Interviewer: The target is the transcription regulator PadR N-terminal domain-containing protein from Paenibacillus: MYIDILLLHHLMIKPKHGYEVKKQLERLFADTIRVNNNMLYPSLRKFEQMGAITKEVDSRPGKPSRHMYAITELGKKMFHKLLREFPPEFAAHENEFIVRVSLFDYLQLPEQQAILNARTDYLRSQLEVITQGQSLTEGKPFAISTFQFLIKKLRDELNWIETLNDQLYNYGGGKSIENKG

The starting antibody Fv, numbered sequentially along each chain, is: VH: DVQLQESGPSLVKPSQTLSLTCSVTGDTSYLYRWSWIRKFPGNRLEYMGYVRLYGGTGYNPSLKSRISITRDTSKNQYYLDLNSVTTEDTATYYCANNGFEYWGQGTLVTVSA VL: DIVLTQSPATLSVTPGNSVSLSCRASQSGNNYVHWYQQKSHESPRLLIKATSTLESGIPSRFSGSGSGTDFTLSINSVETEDFGMYFCQQMHNSLYTFGGGTKLEIK

This is the structural model for those sequences.
Amino acid sequence: MYIDILLLHHLMIKPKHGYEVKKQLERLFADTIRVNNNMLYPSLRKFEQMGAITKEVDSRPGKPSRHMYAITELGKKMFHKLLREFPPEFAAHENEFIVRVSLFDYLQLPEQQAILNARTDYLRSQLEVITQGQSLTEGKPFAISTFQFLIKKLRDELNWIETLNDQLYNYGGGKSIENKG
Amino acid sequence: DVQLQESGPSLVKPSQTLSLTCSVTGDTSYLYRWSWIRKFPGNRLEYMGYVRLYGGTGYNPSLKSRISITRDTSKNQYYLDLNSVTTEDTATYYCANNGFEYWGQGTLVTVSA
Amino acid sequence: DIVLTQSPATLSVTPGNSVSLSCRASQSGNNYVHWYQQKSHESPRLLIKATSTLESGIPSRFSGSGSGTDFTLSINSVETEDFGMYFCQQMHNSLYTFGGGTKLEIK
Repeated sequence: MYIDILLLHHLMIKPKHGYEVKKQLERLFADTIRVNNNMLYPSLRKFEQMGAITKEVDSRPGKPSRHMYAITELGKKMFHKLLREFPPEFAAHENEFIVRVSLFDYLQLPEQQAILNARTDYLRSQLEVITQGQSLTEGKPFAISTFQFLIKKLRDELNWIETLNDQLYNYGGGKSIENKG
Repeated sequence: DVQLQESGPSLVKPSQTLSLTCSVTGDTSYLYRWSWIRKFPGNRLEYMGYVRLYGGTGYNPSLKSRISITRDTSKNQYYLDLNSVTTEDTATYYCANNGFEYWGQGTLVTVSA
Repeated sequence: DIVLTQSPATLSVTPGNSVSLSCRASQSGNNYVHWYQQKSHESPRLLIKATSTLESGIPSRFSGSGSGTDFTLSINSVETEDFGMYFCQQMHNSLYTFGGGTKLEIK
């Protein structure tokens, strides 16, 4: 789940109140990723119960108390596990892919390559299906235009993944948190 | 296995366009970029440019006004056009894939009056 | 304007001895170097990718190292089949640059 990855990542940077995490998640991709309380606070509770984060009451003179969250060593290990897990069903979900790519600095080269390959396989299969379906658009100008746009979108993302592969081949994959020794 | 083969004329006159074809056979399902490289008589290699399978090109700035690299993915063929050639374009021309694991055999092109 | 300078231009060696070939980049960076061998009348062959990763099928007597601007291809116990040209390569701005090459020849 990409939301869980982002939540743990923000707490790895520093301890934060829940509303700070929410605000930062909502701004990260120019509102392309929406987060609400029904998504955020159940995840915070889950991670606290598992021991991945700690919750403390932040009491300030003359102000309401609020919960301060901080990541644990278990939470950091869970972040890495969630980040590298990319089963075939995730390859179909743009946000699961994009969030993981944005955090590639935390992964090793084989893990990065596996994620890129899985998304590539999915996109190529979708491109084949859409291309075969173009004959169904004959005589329908809006259907023709829509299919042409979908094909362009798939090809553009495949081209972008090719540039990421070039980055890995020529500049390497960056550092994972487990290798910051 | 993947095999690449360059084809085209072995002799081109100055000021003409040099046109070469790279024909690719085998399992290309993981290949996404095709490059042209040439070797001059002094054993110097020059990277000329590339075309990506799904579009996009890049050209060596020294050649940018004269070079065009195109593709026909239905034929698995990738084309080099080099305009306004001079005797300095005499070289052996190679095509290669994205990781340079596969190269064609090379084709010598002589530019001479 | 990136230049890869290989030295020496020619290296004479008796089979059985070990050698090191140098590649120096004109700009420092995190760029890997890739190494190729080209024998007479043959196409270039990838030896080492990503500075130090041996390509499948390449003998273990070949190794690569380096970082920043200084990179080295090492051949432990040169064999007669190793004579030929050696090139280094880097990517800059989505385009590749090759070094000028080192000719490895029998002493």

Designer: All structures and binding effects here are predictions and may be mistaken.

Interviewer: What does VH S29D+Y32V+Y54H do?

Designer: It comes out behind in the prediction, with no reliable pose. Originally, the VH Ser29 backbone hydrogen-bonds to target Arg124, VH Tyr32 to target Asp166, and VH Tyr54 rests against target Leu127, Arg155 and Leu158. Shrinking both tyrosines may cost contact, but the three effects can't be separated.

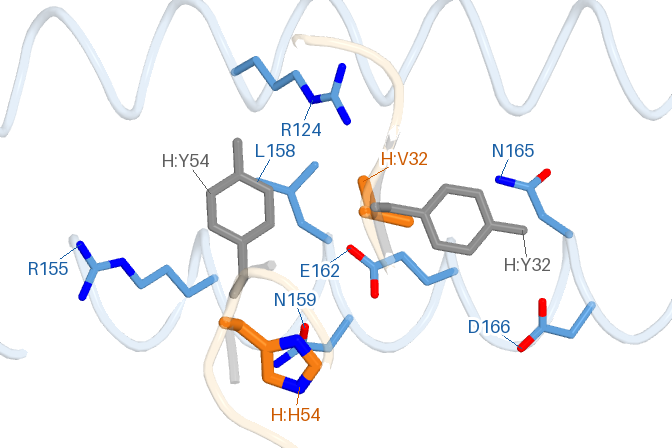
VH Y54H and Y32V overlaid on the earlier pose near target Leu158, Glu162 and Asp166, with old side chains gray, new ones orange and target residues blue. In every panel, a dashed line is a polar contact in that particular model; the text counts only contacts that most of the models share.

Interviewer: And VH L53E with VL H92S+Y96F?

Designer: That variant outperforms the start in silico and becomes the working design. In CDR-H2, Leu53 only grazed target Glu162, whereas Glu53 hydrogen-bonds to it through the backbone. In CDR-L3, Ser92 gives up a faint touch on target Tyr171, and Phe96 loses tyrosine's hydrogen bond and packing with target Asn170. The new bond may help, but no substitution can be credited alone.

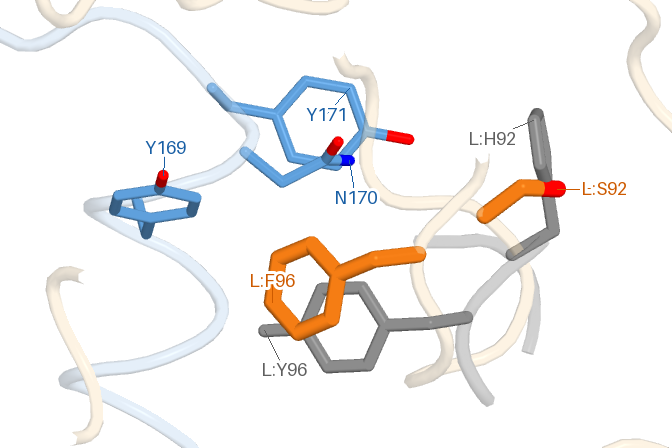
VL Y96F and H92S beside target Tyr169, Asn170 and Tyr171.

Interviewer: What about VH R52Y?

Designer: It comes out far behind in the prediction. This CDR-H2 arginine lies against target Glu162 and Thr163 and forms a salt bridge with Asp166. With tyrosine, no dependable pose emerges, so this version of the binder may need that positive charge.

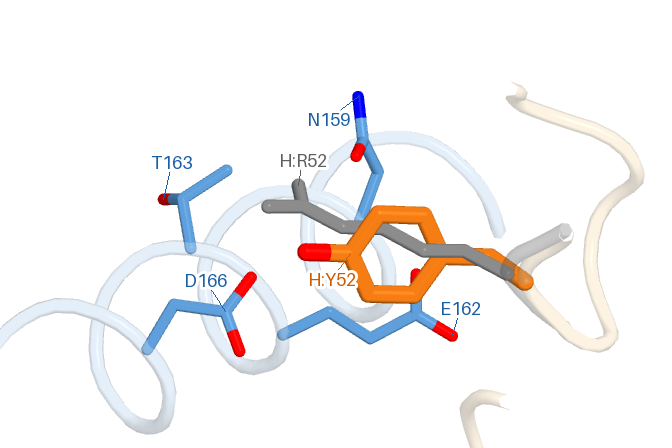
VH R52Y overlaid on the earlier pose near target Glu162, Thr163 and Asp166.

Interviewer: How does VH Y54I with VL Y32Q+Q89L fare?

Designer: It underperforms badly in silico, and its placement is uncertain. VH Tyr54 covered target Arg155, Leu158, Asn159 and Glu162, while VL Tyr32 lay along target Tyr169 to Gly172. VL Gln89 had no lasting contact. Losing two broad rings is a plausible cause.

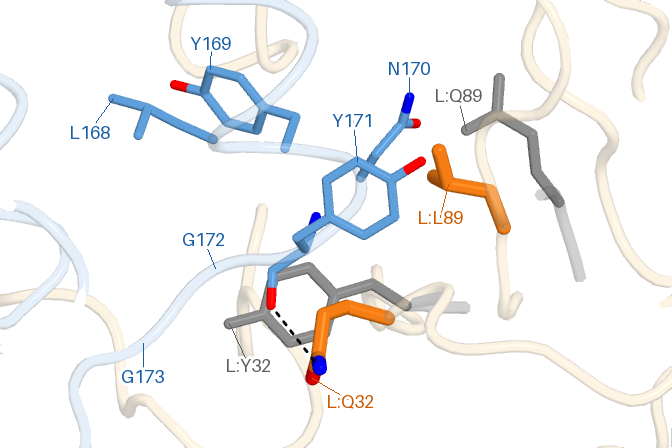
VL Y32Q and Q89L with target residues Leu168 to Gly173.

Interviewer: What happens with VH Y30R?

Designer: It comes out ahead in the prediction and is carried forward. In CDR-H1, tyrosine touched target Asn117 and hydrogen-bonded to Asp121. Arginine keeps the first contact and makes the second a salt bridge, which apparently outweighs having target Arg124's positive charge nearby. VH Arg52 also gains a hydrogen bond to the target's Glu162 backbone.

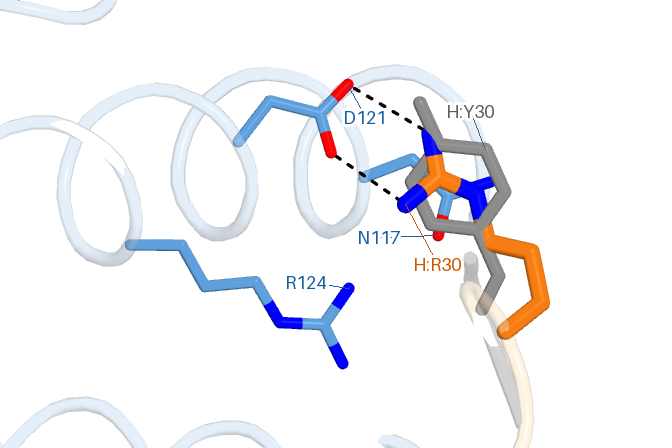
VH Y30R with target Asn117, Asp121 and Arg124.

Interviewer: And VH Y54W with VL N30D+A50L?

Designer: The prediction puts it about level, so the working design stays. VH Trp54 covers much the same patch as tyrosine but lacks its hydrogen bond to target Arg124. VL Asp30 preserves the backbone bond to target Gly172, and VL Leu50 adds packing against target Leu109 and Tyr169. Gains and losses may cancel.

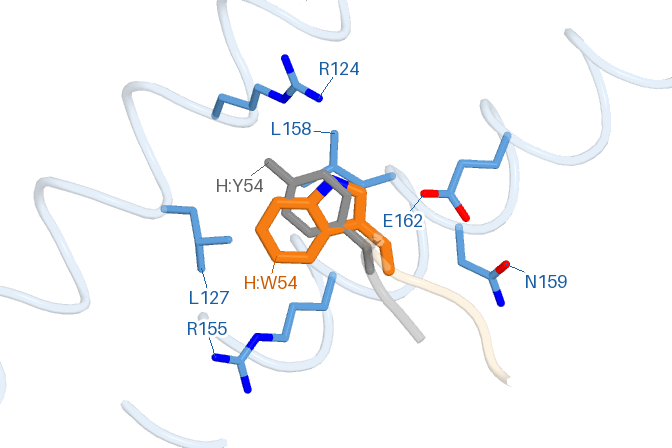
VH Y54W among target Arg124, Leu127, Leu158 and Glu162.

Interviewer: What does VH R52Y do with VH Arg30 in place?

Designer: Now it outperforms the working design in silico, and is kept. Tyrosine retains the packing on target Glu162 and Thr163, and replaces the Asp166 salt bridge with a hydrogen bond and packing. Arginine's bond to the target's Glu162 backbone goes, while VH Gly55 gains a backbone bond to target Asn159. Only VH Y30R separates the two attempts. Perhaps its extra anchor makes Arg52 dispensable, though the contacts don't establish that.

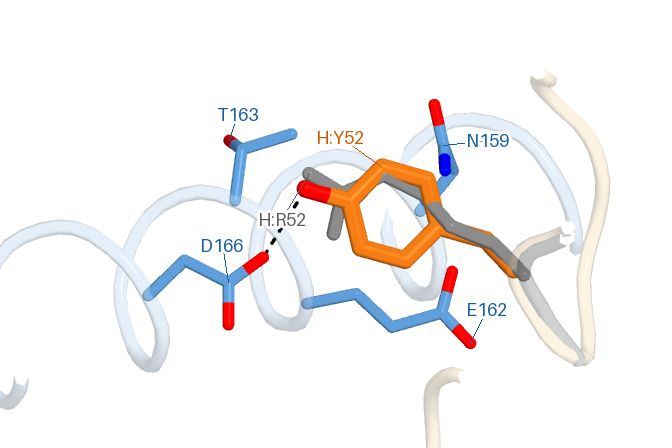
VH R52Y with target Asn159, Glu162, Thr163 and Asp166.

Interviewer: What about VL M91F?

Designer: It roughly ties in silico and isn't adopted. Methionine in CDR-L3 touches target Asp166 and Asn170, and phenylalanine only Asn170. Contact with target Tyr171 shifts from VL Asn31 to VL Asn30. The ring seems tolerated without adding much.

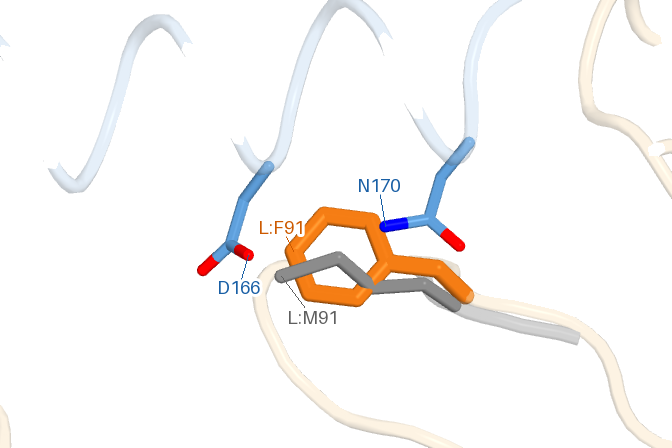
VL M91F beside target Asp166 and Asn170.

Interviewer: And VH L31D with VL M91F+F96Y?

Designer: That falls far behind in the prediction, without a trustworthy pose. VH Leu31 only brushed target Arg124, and both VL residues sat against target Asn170. Since M91F alone was neutral, suspicion falls on the other two substitutions, or on the combination.

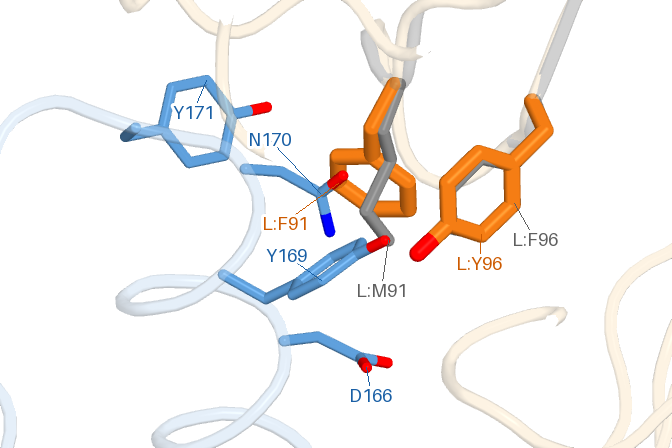
VL M91F and F96Y overlaid on the earlier pose near target Asp166 and Asn170.

Interviewer: How about VH Y54F with VL Y32R+F96W?

Designer: It underperforms in silico. VH Phe54 keeps the packing but has no hydroxyl to bond with target Arg124. VL Arg32 hydrogen-bonds to the target's Tyr169 and Asn170 backbone, yet loses tyrosine's contact with Gly172. VL Trp96 fails to hold target Asn170. Backbone bonds from VH Ser29 and VL Asn30 also disappear, so the cost may be spread around.

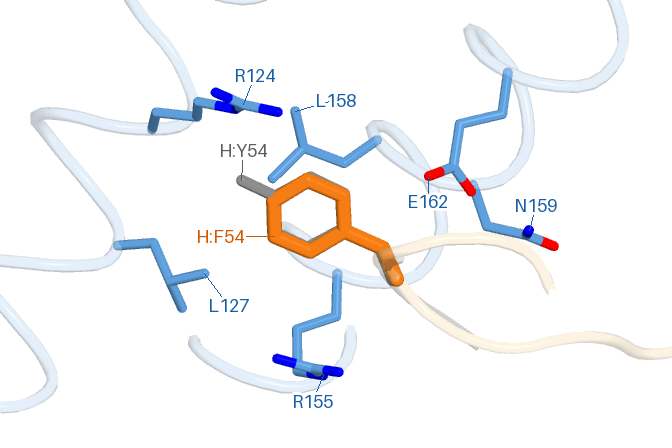
VH Y54F among target Arg124, Leu127, Leu158 and Glu162.

Interviewer: What does VL F96Y do alone?

Designer: It comes out far behind in the prediction. In this working design, Phe96 rests against target Asn170, and adding a hydroxyl leaves no credible pose. That could account for the earlier triple containing it. Yet tyrosine hydrogen-bonded to Asn170 in the starting design, so the preference seems to depend on context, and the contacts don't say why.

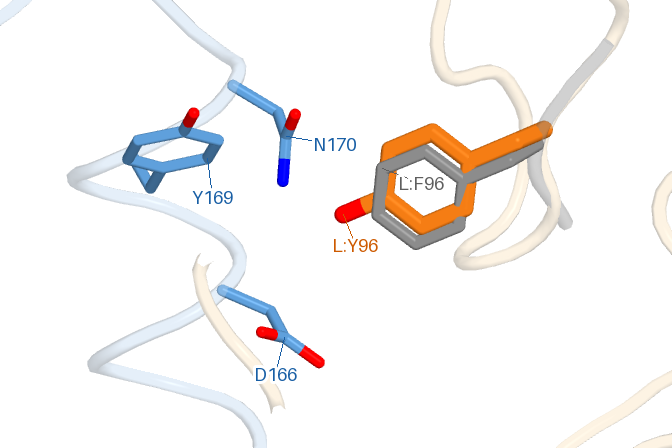
VL F96Y overlaid on the earlier pose near target Asp166, Tyr169 and Asn170.

Interviewer: And VH Y54R?

Designer: It underperforms by a wide margin in silico, with no settled pose. Tyrosine lay against target Leu127, Leu158, Asn159 and Glu162 and hydrogen-bonded to Arg124. Arginine would bring positive charge to a partly hydrophobic patch flanked by target Arg124 and Arg155. An uncharged ring probably suits it better.

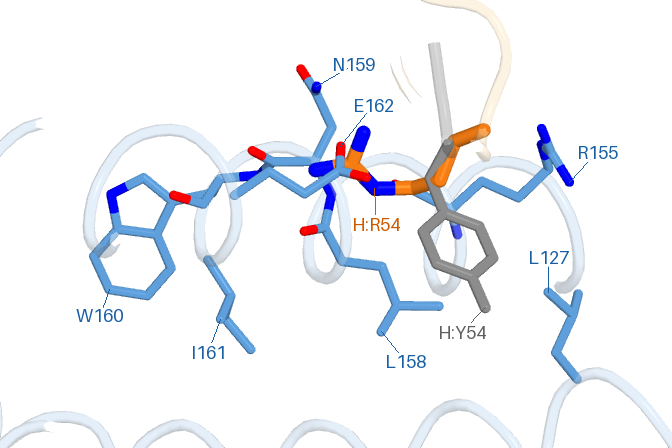
VH Y54R overlaid on the earlier pose near target Leu127, Arg155, Leu158 and Glu162.

Interviewer: What about VH S29A?

Designer: The prediction is essentially unchanged, and serine stays. Both residues hydrogen-bond to target Arg124 through the backbone, which likely explains why the hydroxyl is expendable.

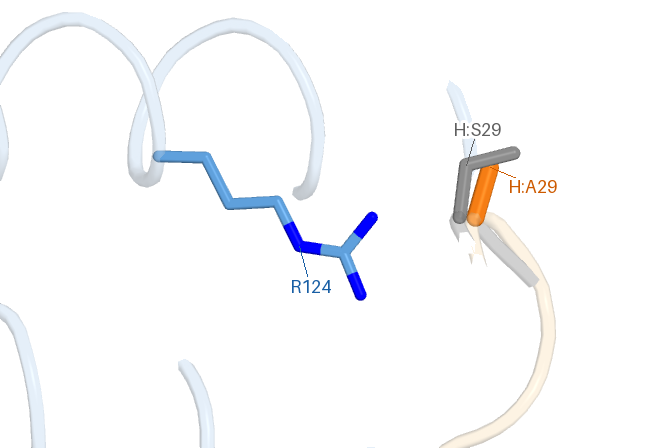
VH S29A beside target Arg124.

Interviewer: How does VH R33S fare?

Designer: It lands far behind in the prediction, and no convincing pose remains. This CDR-H1 arginine supplies the working design's only salt bridge to target Asp166. Serine is too short and has no charge to replace it, which suggests the pairing is an anchor.

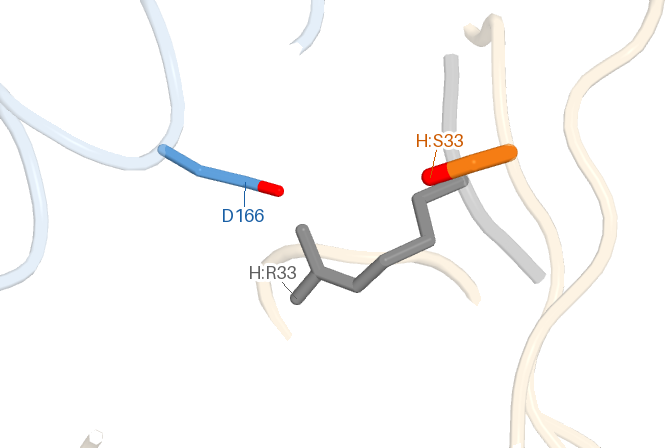
VH R33S overlaid on the earlier pose near target Asp166.

Interviewer: And VH Y52H+E53D+G55N?

Designer: It underperforms heavily in silico, with no reliable placement. VH Tyr52 hydrogen-bonded to target Asp166, while the VH Glu53 and Gly55 backbones bonded to target Glu162 and Asn159. Changing all three could disturb CDR-H2's shape, particularly since glycine allows unusual backbone angles, but no single cause stands out.

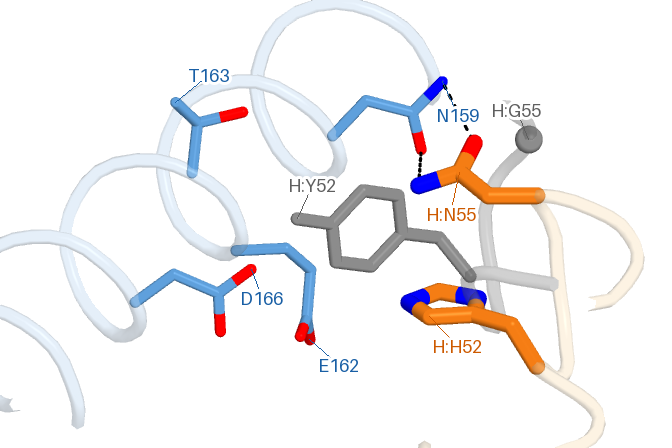
VH Y52H and G55N with target Asn159, Glu162, Thr163 and Asp166.

Interviewer: What happens with VL F96S?

Designer: In the prediction it comes out far behind, lacking a dependable pose. Serine is probably too small to replace the ring against target Asn170. Size can't be the whole story, since tyrosine also fared poorly in this working design.

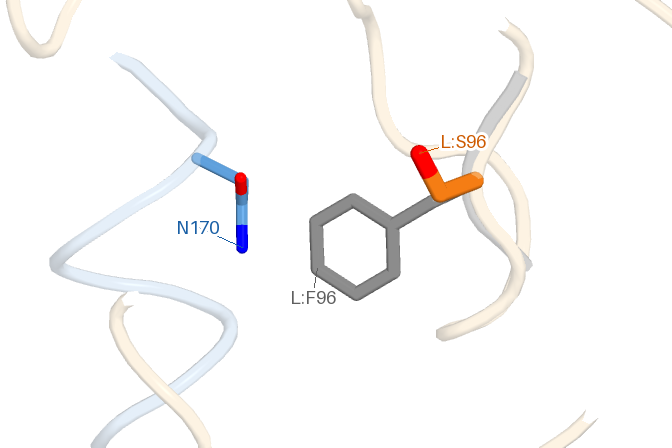
VL F96S overlaid on the earlier pose near target Asn170.

Interviewer: And VH E53H?

Designer: It greatly underperforms in silico, and the pose is uncertain. Glutamate bonded to target Glu162 through its backbone, which histidine could also offer, so the contacts don't explain the drop. Loop shape or charge may matter.

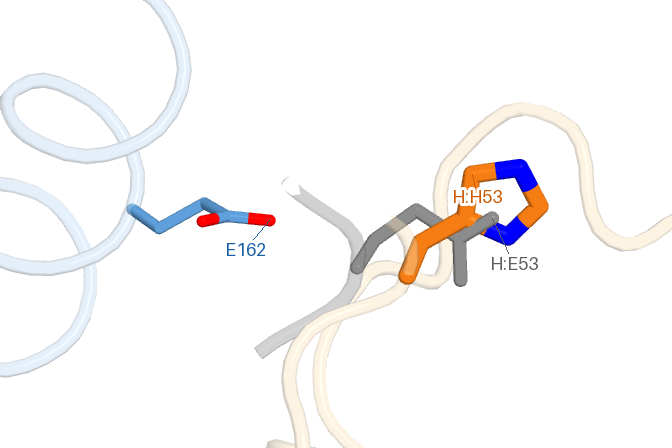
VH E53H overlaid on the earlier pose near target Glu162.

Interviewer: Which design is best overall?

Designer: The one carrying VH Y30R+R52Y+L53E and VL H92S+Y96F. It comes out far ahead of the start in the prediction, with moderate confidence in its interface: VH: DVQLQESGPSLVKPSQTLSLTCSVTGDTSRLYRWSWIRKFPGNRLEYMGYVYEYGGTGYNPSLKSRISITRDTSKNQYYLDLNSVTTEDTATYYCANNGFEYWGQGTLVTVSA VL: DIVLTQSPATLSVTPGNSVSLSCRASQSGNNYVHWYQQKSHESPRLLIKATSTLESGIPSRFSGSGSGTDFTLSINSVETEDFGMYFCQQMSNSLFTFGGGTKLEIK

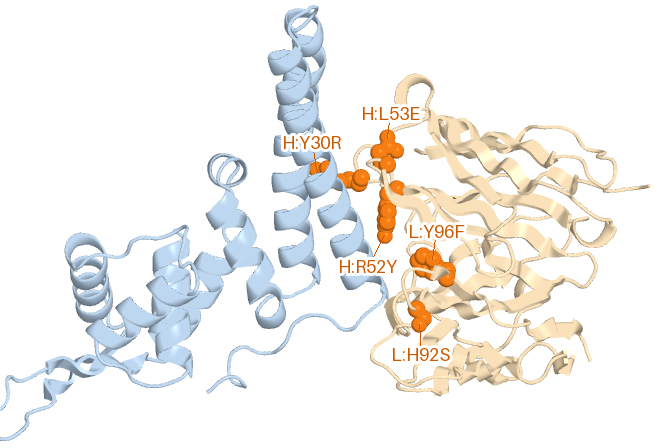
The final complex, with the target pale blue, the binder pale orange and side chains that differ from the start as orange spheres.

Interviewer: What does this target want from a binder?

Designer: The predictions favor positive charge opposite two helical aspartates: VH Arg30 for target Asp121 and VH Arg33 for target Asp166. Around Asp166 they also favor tyrosines that pack and hydrogen-bond, VH Tyr32 and Tyr52, though Tyr52 helped only once Arg30 was present. The patch around target Leu127 and Leu158 suits a large uncharged ring at VH 54, tyrosine or possibly tryptophan. Beside it, VH Glu53 and Gly55 supply backbone bonds.

On the target's Tyr169 to Gly172 stretch, the favored design places VL Tyr32, with VL His34, Met91 and Phe96 around Asn170. VH 29 tolerates alanine and VL 91 phenylalanine. The predictions argue against serine at VH 33, histidine at VH 53, arginine at VH 54, and serine or tyrosine at VL 96 in this design.